A tyrosine, flanked by an asparagine and a phenylalanine, sits on a helix of the target, an archaeal thioredoxin domain-containing protein. The binder is a 125-residue nanobody that starts without a reliably modelled binding position. All structures and binding outcomes here are computed estimates, and none has been measured.

Target: MRQSAVLWVMLLNLVLAGCTSPNNDLYSGEDISPNKAYRNFELIDSNNTTFNSSSIEGRVTVVNFFLTNCYDACSFITVDLKSLYDEFSVELEENLTFLSITVDPWRDGPGDLIDYMNYFNTSWTYLTTDDFVDGNFSSVEQIWSDFGITVVLTESQNSTSIEGRGHTVYYDVEHTNGIVIVGKDGLQRVRWSEDNWNLDGIKSDLALILQE

Starting nanobody: QVQLVESGGGSVQAGGSLRLSCAASGSTSRILRMGWFRQAPGKEREGVAALNTPNGETYYADSVKGRFTVSLDNAKNTVYLQMNSLKPEDTALYYCAALLRFPSGSFRPEDYDYWGQGTQVTVSA

Co-folded model of the target and the binder:
């Protein structure tokens, strides 16, 4: 299947600029090479409690980007993450943690996160923020940037418009769906998105990263 | 993407029971709610019962509470509607529907993404 890196005639001349390298593909997902860091951050969780990223240092972290008012992929991604979470339960707390971070802080408050968690029967950490200043949610936008997540608000399309925090909001959110698995050293290892989503591949990658 | 096939409809006398089945195939892991709807001649389609697939919570219209039970067999991707103490008012074409979005709590037919063709239930006095 492979996109044709091979087919990329420019491969011989573009190996320095090539998109993929077969011999360097440790993971089934998209390798993040060179491994990228993220800046320390503070957000609020579903219990309206401050979450500090220092609390996950030393553990492998599965970081998911989602919104509660999601039309397509968020739902099956969350279902698959539940399966992943349950399968790797022996590793939780000491070696592994999961984070789901909103891309829709305008509508996703702590209570909305609780409703989502109850619906999917999930129990890991879900994060939002309320630090709206000068037109931005700077804390969560920093995180989106560090993880390469694009977030775009577009004109509302109908029944997906719901009340925002304190007022009616008429928009849809387009964003990069998926997860990033972060190693114990805080460096990003692999990305899985809606386009390449494969739970068995994700399980394989997570197992490899946990053994580092 | 998702196909739904209902079965189990038929004729029964008032006070009787029927069990409807809805077998789902295709992208079934994406289904977040399975709903049963019904439509009697000359009336609008109305919600009967629903089940949230991730957490198993169930919801019922007031007119069927205590008489109807919705359940799910994950292994067979099949949702059931057990209908007990049937009344002539329960006569309708019964539809299975699947919702693939995080629901806002509604029994509205327009919120559901996929529909079966329906199975007839007739309850005689």
């Amino acid at each position: 299947m492979r996109q044709s890196a091979v087919l990329w005639v420019m491969l011989l001349n573009l190996v320095l600029a090539g998109c993929t390298s077969p011999n360097n593909d440790l993971y089934s997902g998209e390798d993040i090479s060179p491994n990228k860091a993220y800046r320390n951050f503070e957000l609020i969780d579903s219990n309206n409690t401050t979450f500090n990223s220092s609390s996950i240092e030393g553990r492998v972290t599965v970081v998911n980007f989602f919104l509660t008012n999601c039309y397509d992929a968020c739902s099956f991604i969350t279902v698959d993450l539940k399966s992943l979470y349950d399968e790797f339960s022996v590793e939780l707390e000491e070696n592994l943690t999961f984070l789901s971070i909103t891309v829709d802080p305008w509508r996703d408050g702590p209570g909305d996160l609780i409703d989502y968690m109850n619906y999917f029967n999930t129990s890991w950490t879900y994060l939002t923020t309320d630090d709206f200043v000068d037109g931005n949610f700077s804390s969560v936008e920093q995180i989106w940037s560090d993880f390469g997540i694009t977030v775009v608000l577009t004109e509302s399309q109908n029944s997906t418009s719901i009340e925002g925090r304190g007022h009616t909001v008429y928009y849809d959110v387009e964003h990069t769906n998926g997860i990033v698995i972060v190693g114990k050293d805080g460096l990003q290892r692999v990305r899985w998105s809606e386009d390449n989503w494969n739970l068995d591949g994700i399980k394989s990658d997570l197992a490899l990263i946990l053994q580092e | 993407q998702v196909q739904l096939v209902e079965s189990g409809g038929g004729s029964v006398q008032a006070g009787g029971s029927l069990r409807l089945s809805c077998a789902a195939s295709g992208s079934t892991s994406r289904i977040l709610r399975m709903g049963w709807f019904r439509q009697a001649p000359g009336k609008e389609r109305e919600g009967v019962a629903a089940l949230n697939t991730p957490n198993g919570e169930t919801y019922y219209a007031d007119s069927v509470k205590g008489r109807f039970t919705v359940s799910l067999d994950n292994a067979k991707n099949t949702v059931y509607l057990q209908m007990n103490s049937l009344k002539p008012e329960d006569t309708a074409l019964y539809y299975c529907a699947a919702l693939l979005r995080f629901p806002s709590g509604s029994f509205r037919p327009e919120d559901y993404d996929y529909w079966g063709q329906g199975t007839q239930v007739t309850v005689s006095a």

Numbering runs sequentially along each chain, with no antibody scheme. Each trial changes the nanobody and is compared with the baseline, the best design so far.

## Trial 1

Problem: How does P54D, in CDR2, compare with the start?

Solution: It is inferior by the score. Aspartate replaces a rigid ring with a negative charge, but neither design docks convincingly, so contacts cannot explain the difference.

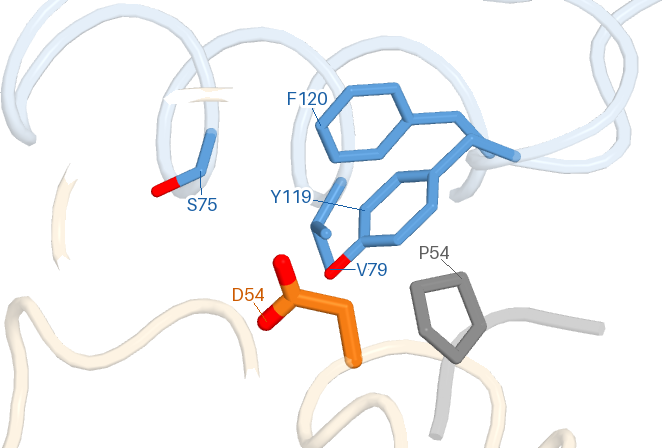
P54D near target S75, V79, Y119 and F120, with the old side chain gray, the new one orange and target residues blue. These views use one predicted model apiece and draw its polar contacts as dashes; some don't hold up in repeat predictions, and the text doesn't count them.

## Trial 2

Problem: What happens with R30W/P103W, which puts tryptophans in CDR1 and CDR3?

Solution: The pair comes out behind in the prediction. Placement remains uncertain, and neither substitution can be blamed individually.

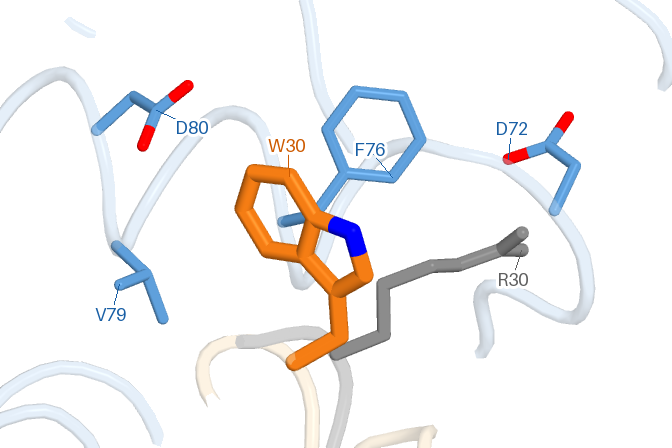
R30W with target D72, F76, V79 and D80.

## Trial 3

Problem: F102Y adds one hydroxyl to a CDR3 ring. What follows?

Solution: Predicted affinity is far higher, and F102Y enters the baseline. The nanobody now docks with confidence, its Y102 nestling against target T68, Y116, Y119 and F120. Tyrosine may suit this aromatic patch with a polar edge, though no specific hydrogen bond accounts for the gain.

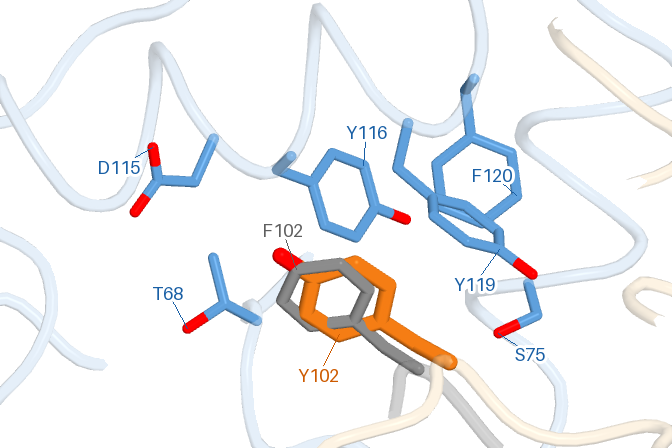
F102Y with target T68, S75, D115, Y116, Y119 and F120.

## Trial 4

Problem: How does a tyrosine fare in CDR2, with P54Y?

Solution: It comes out far behind in the prediction. The binder's P54 rests against target Y119 and F120, whereas the variant has no dependable placement. A broad, stiff ring may not fit there.

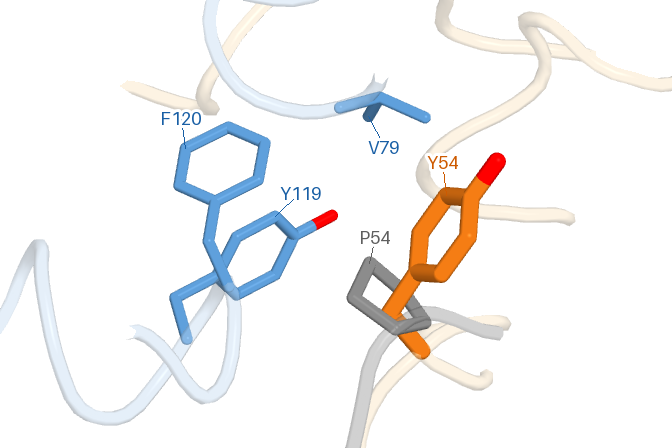
P54Y with target V79, Y119 and F120.

## Trial 5

Problem: L32I shifts a side-chain branch in CDR1. Does it matter?

Solution: The variant is superior by the score and becomes the baseline. Both side chains touch target S75, Y119 and F120, and both backbones hydrogen-bond to Y119. The unchanged contacts leave the gain unexplained.

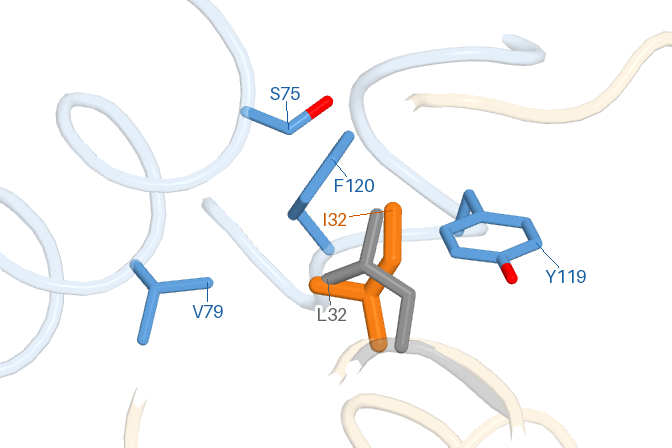
L32I with target S75, V79, Y119 and F120.

## Trial 6

Problem: What does P103T do in CDR3?

Solution: Predicted affinity is essentially level, so the baseline keeps proline. Threonine gives up the proline's contact with target Y119, while binder R101 gains one with target C70. The proline's contact appears dispensable.

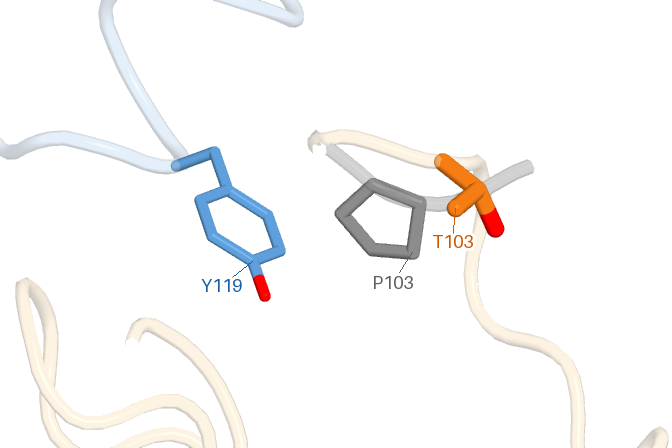
P103T with target Y119.

## Trial 7

Problem: Y102T keeps a hydroxyl but removes the ring. What is the result?

Solution: It is far inferior by the score. Binder Y102 lies against target T68, Y116, Y119 and F120, its backbone hydrogen-bonding to S75. With threonine the docking becomes unreliable, suggesting that a hydroxyl on a short side chain cannot replace that packing.

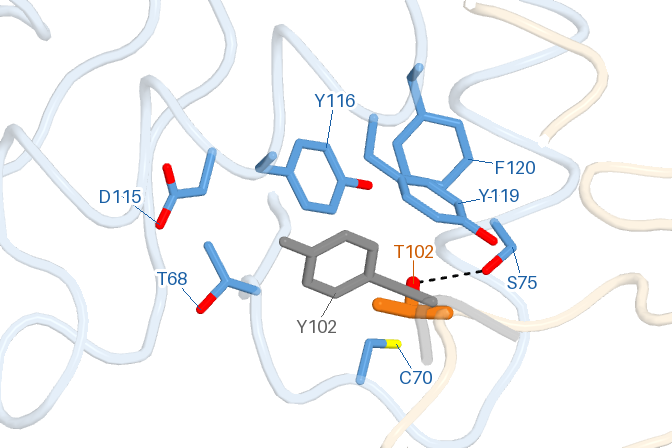
Y102T with target T68, C70, S75, D115, Y116, Y119 and F120.

## Trial 8

Problem: How does P54M/R101V, spanning CDR2 and CDR3, compare?

Solution: The pair comes out ahead in the prediction, and both substitutions are carried forward. Where proline touches target Y119 and F120, methionine reaches V79, K82 and F120, and its backbone hydrogen-bonds to N121. Valine retains arginine's contact with target Y71.

Binder R33 gains a hydrogen bond to target Y119, binder N52 switches its bond to that tyrosine's backbone, and binder N55 stops touching it. Methionine's flexible reach may help, but this trial cannot divide the credit.

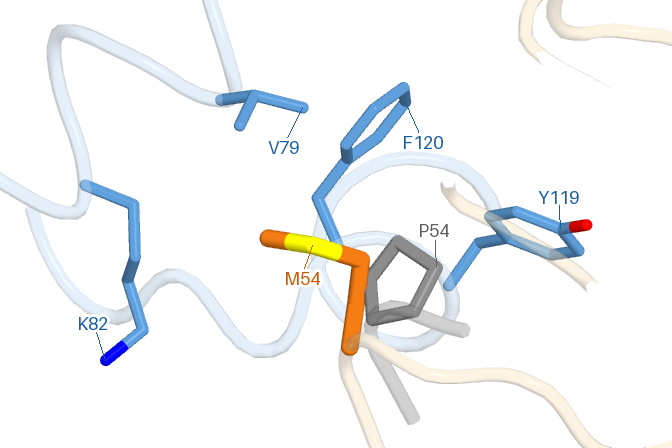
P54M with target V79, K82, Y119 and F120.

## Trial 9

Problem: What comes of placing a negative charge in CDR3 with Y102D?

Solution: Predicted affinity is far lower. Aspartate only grazes target Y119, giving up tyrosine's broad packing and its backbone bond to target S75. Binder I32 also loses target F120, and binder V101 loses target Y71. A short, charged group seems poorly matched to these aromatic surroundings.

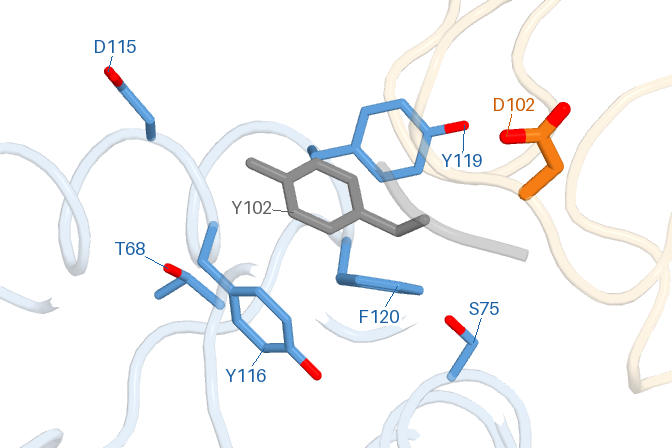
Y102D with target T68, S75, D115, Y116, Y119 and F120.

## Trial 10

Problem: N55G removes a CDR2 side chain. How does the design respond?

Solution: It falls far behind in the prediction. Binder N55 hydrogen-bonds to the backbone of target N118, and with glycine no trustworthy docking remains. Losing that bond, or loosening the loop, could be responsible.

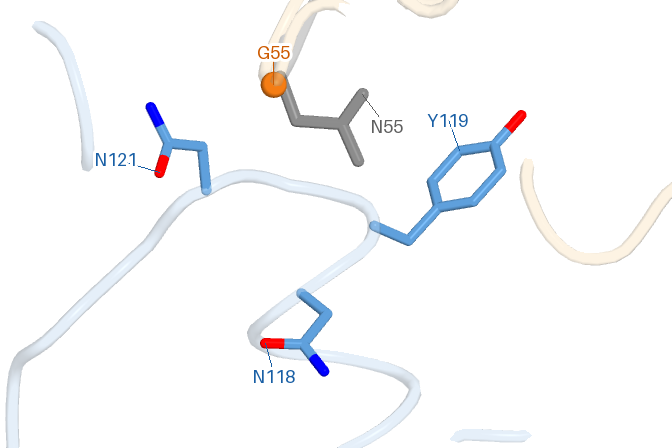
N55G with target N118, Y119 and N121.

## Trial 11

Problem: What about a large side chain at the same position, N55W?

Solution: By the score, it is far inferior. The baseline's bond to the target N118 backbone again gives way to an uncertain placement. Since both shrinking and enlarging the residue cost so much, asparagine's compact amide probably matters.

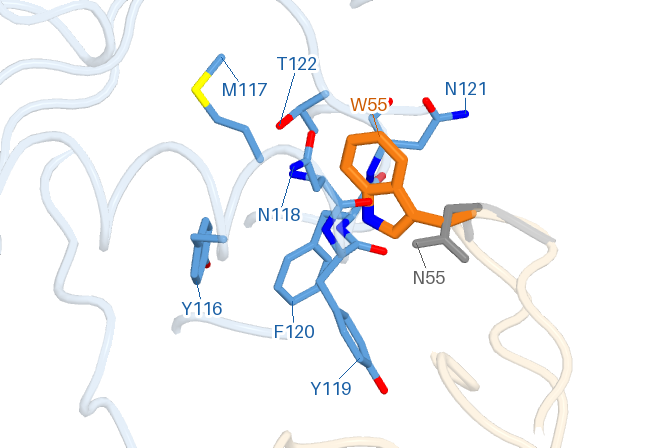
N55W, laid onto the earlier design's pose, with target Y116, M117, N118, Y119, F120, N121 and T122.

## Trial 12

Problem: S104K adds a positive charge to CDR3. What is the effect?

Solution: Predicted affinity is higher, and S104K joins the baseline. Serine has no lasting contact, whereas lysine forms salt bridges with target D108 and D112, hydrogen-bonds to T68, and lies along T68, N69 and D112. Its length and charge plausibly suit this acidic patch. Meanwhile, binder F107 gains contact with target Y119, and binder R33 loses its bond there.

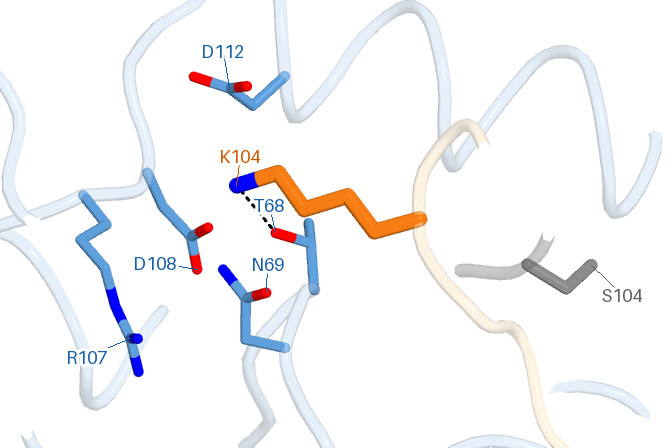
S104K, with the old binder laid onto the new pose, beside target T68, N69, R107, D108 and D112.

## Trial 13

Problem: How does another CDR3 lysine, V101K, fare?

Solution: It comes out behind in the prediction. Valine sits against target Y71, while lysine merely brushes Y71 and S75. Binder K104 loses its salt bridge to target D108 and its packing with T68 and D112. Binder R33 and P103 regain contact with target Y119, apparently without compensating. A compact nonpolar residue may seat this loop better.

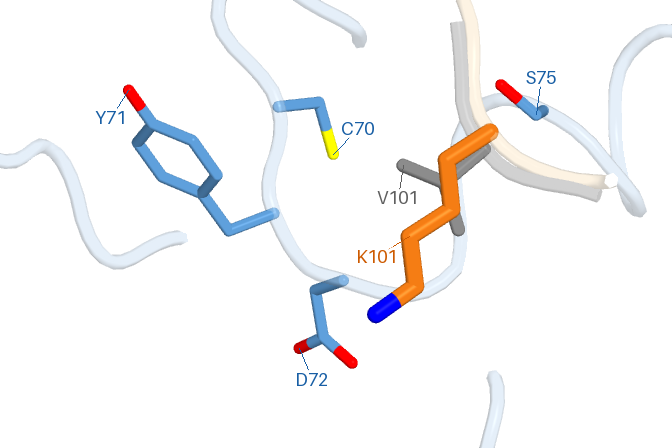
V101K with target C70, Y71, D72 and S75.

## Trial 14

Problem: What results from R30L/N55Y, in CDR1 and CDR2?

Solution: Predicted affinity is much lower. In the baseline, binder R30 leans on target F76, and binder N55 touches target N121 while bonding to the N118 backbone. The variant cannot be placed reliably. This fits the other replacements of N55, but leucine's share is unknown.

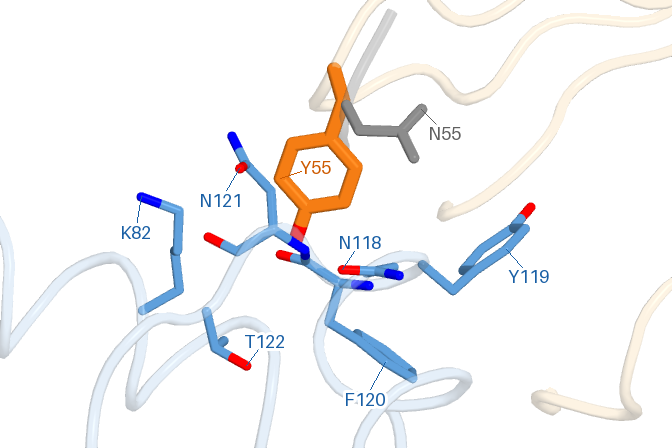
N55Y, laid onto the earlier design's pose, with target K82, N118, Y119, F120, N121 and T122.

## Trial 15

Problem: M54L trades one hydrophobic CDR2 residue for another. What changes?

Solution: Leucine is inferior by the score, so methionine stays. Leucine retains target F120 but loses V79, K82 and the backbone bond to N121. Binder K104 also loses both salt bridges and its packing with target D112. Methionine's longer, unbranched chain may help position the whole interface.

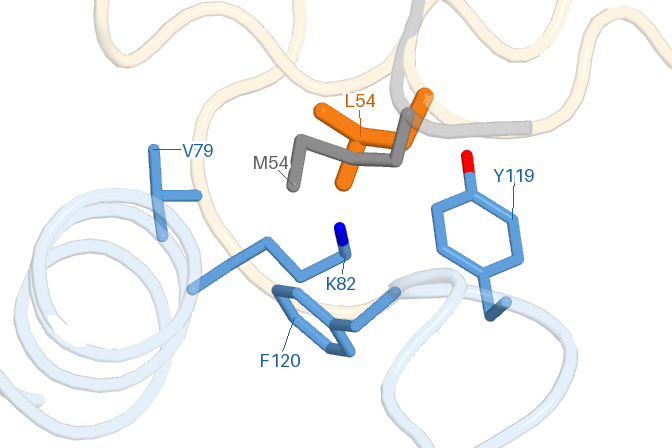
M54L with target V79, K82, Y119 and F120.

## What the target wants

The best design carries L32I/P54M/R101V/F102Y/S104K. It is far superior to the start by the score and has a confidently modelled interface.

Final nanobody: QVQLVESGGGSVQAGGSLRLSCAASGSTSRIIRMGWFRQAPGKEREGVAALNTMNGETYYADSVKGRFTVSLDNAKNTVYLQMNSLKPEDTALYYCAALLVYPKGSFRPEDYDYWGQGTQVTVSA

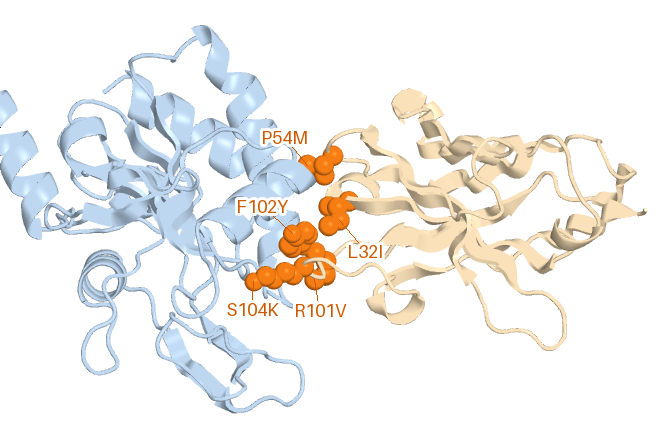
The final complex, with the target pale blue, the binder pale orange and side chains that differ from the start as orange spheres.

The predictions favor an interface built around target Y119 and F120. Binder Y102 and I32 pack against both, with binder N52 and F107 also touching Y119. Tyrosine is preferred at binder position 102, and isoleucine over leucine at 32.

Around this center, they favor flexible methionine at binder 54 to reach target V79 and K82, asparagine at 55 for the target N118 backbone, compact valine at 101 against target Y71, and lysine at 104 for target D108 and D112.

They weigh against phenylalanine, threonine or aspartate at binder 102, aspartate, tyrosine or leucine at 54, lysine at 101, and replacing N55 with glycine or a bulky aromatic.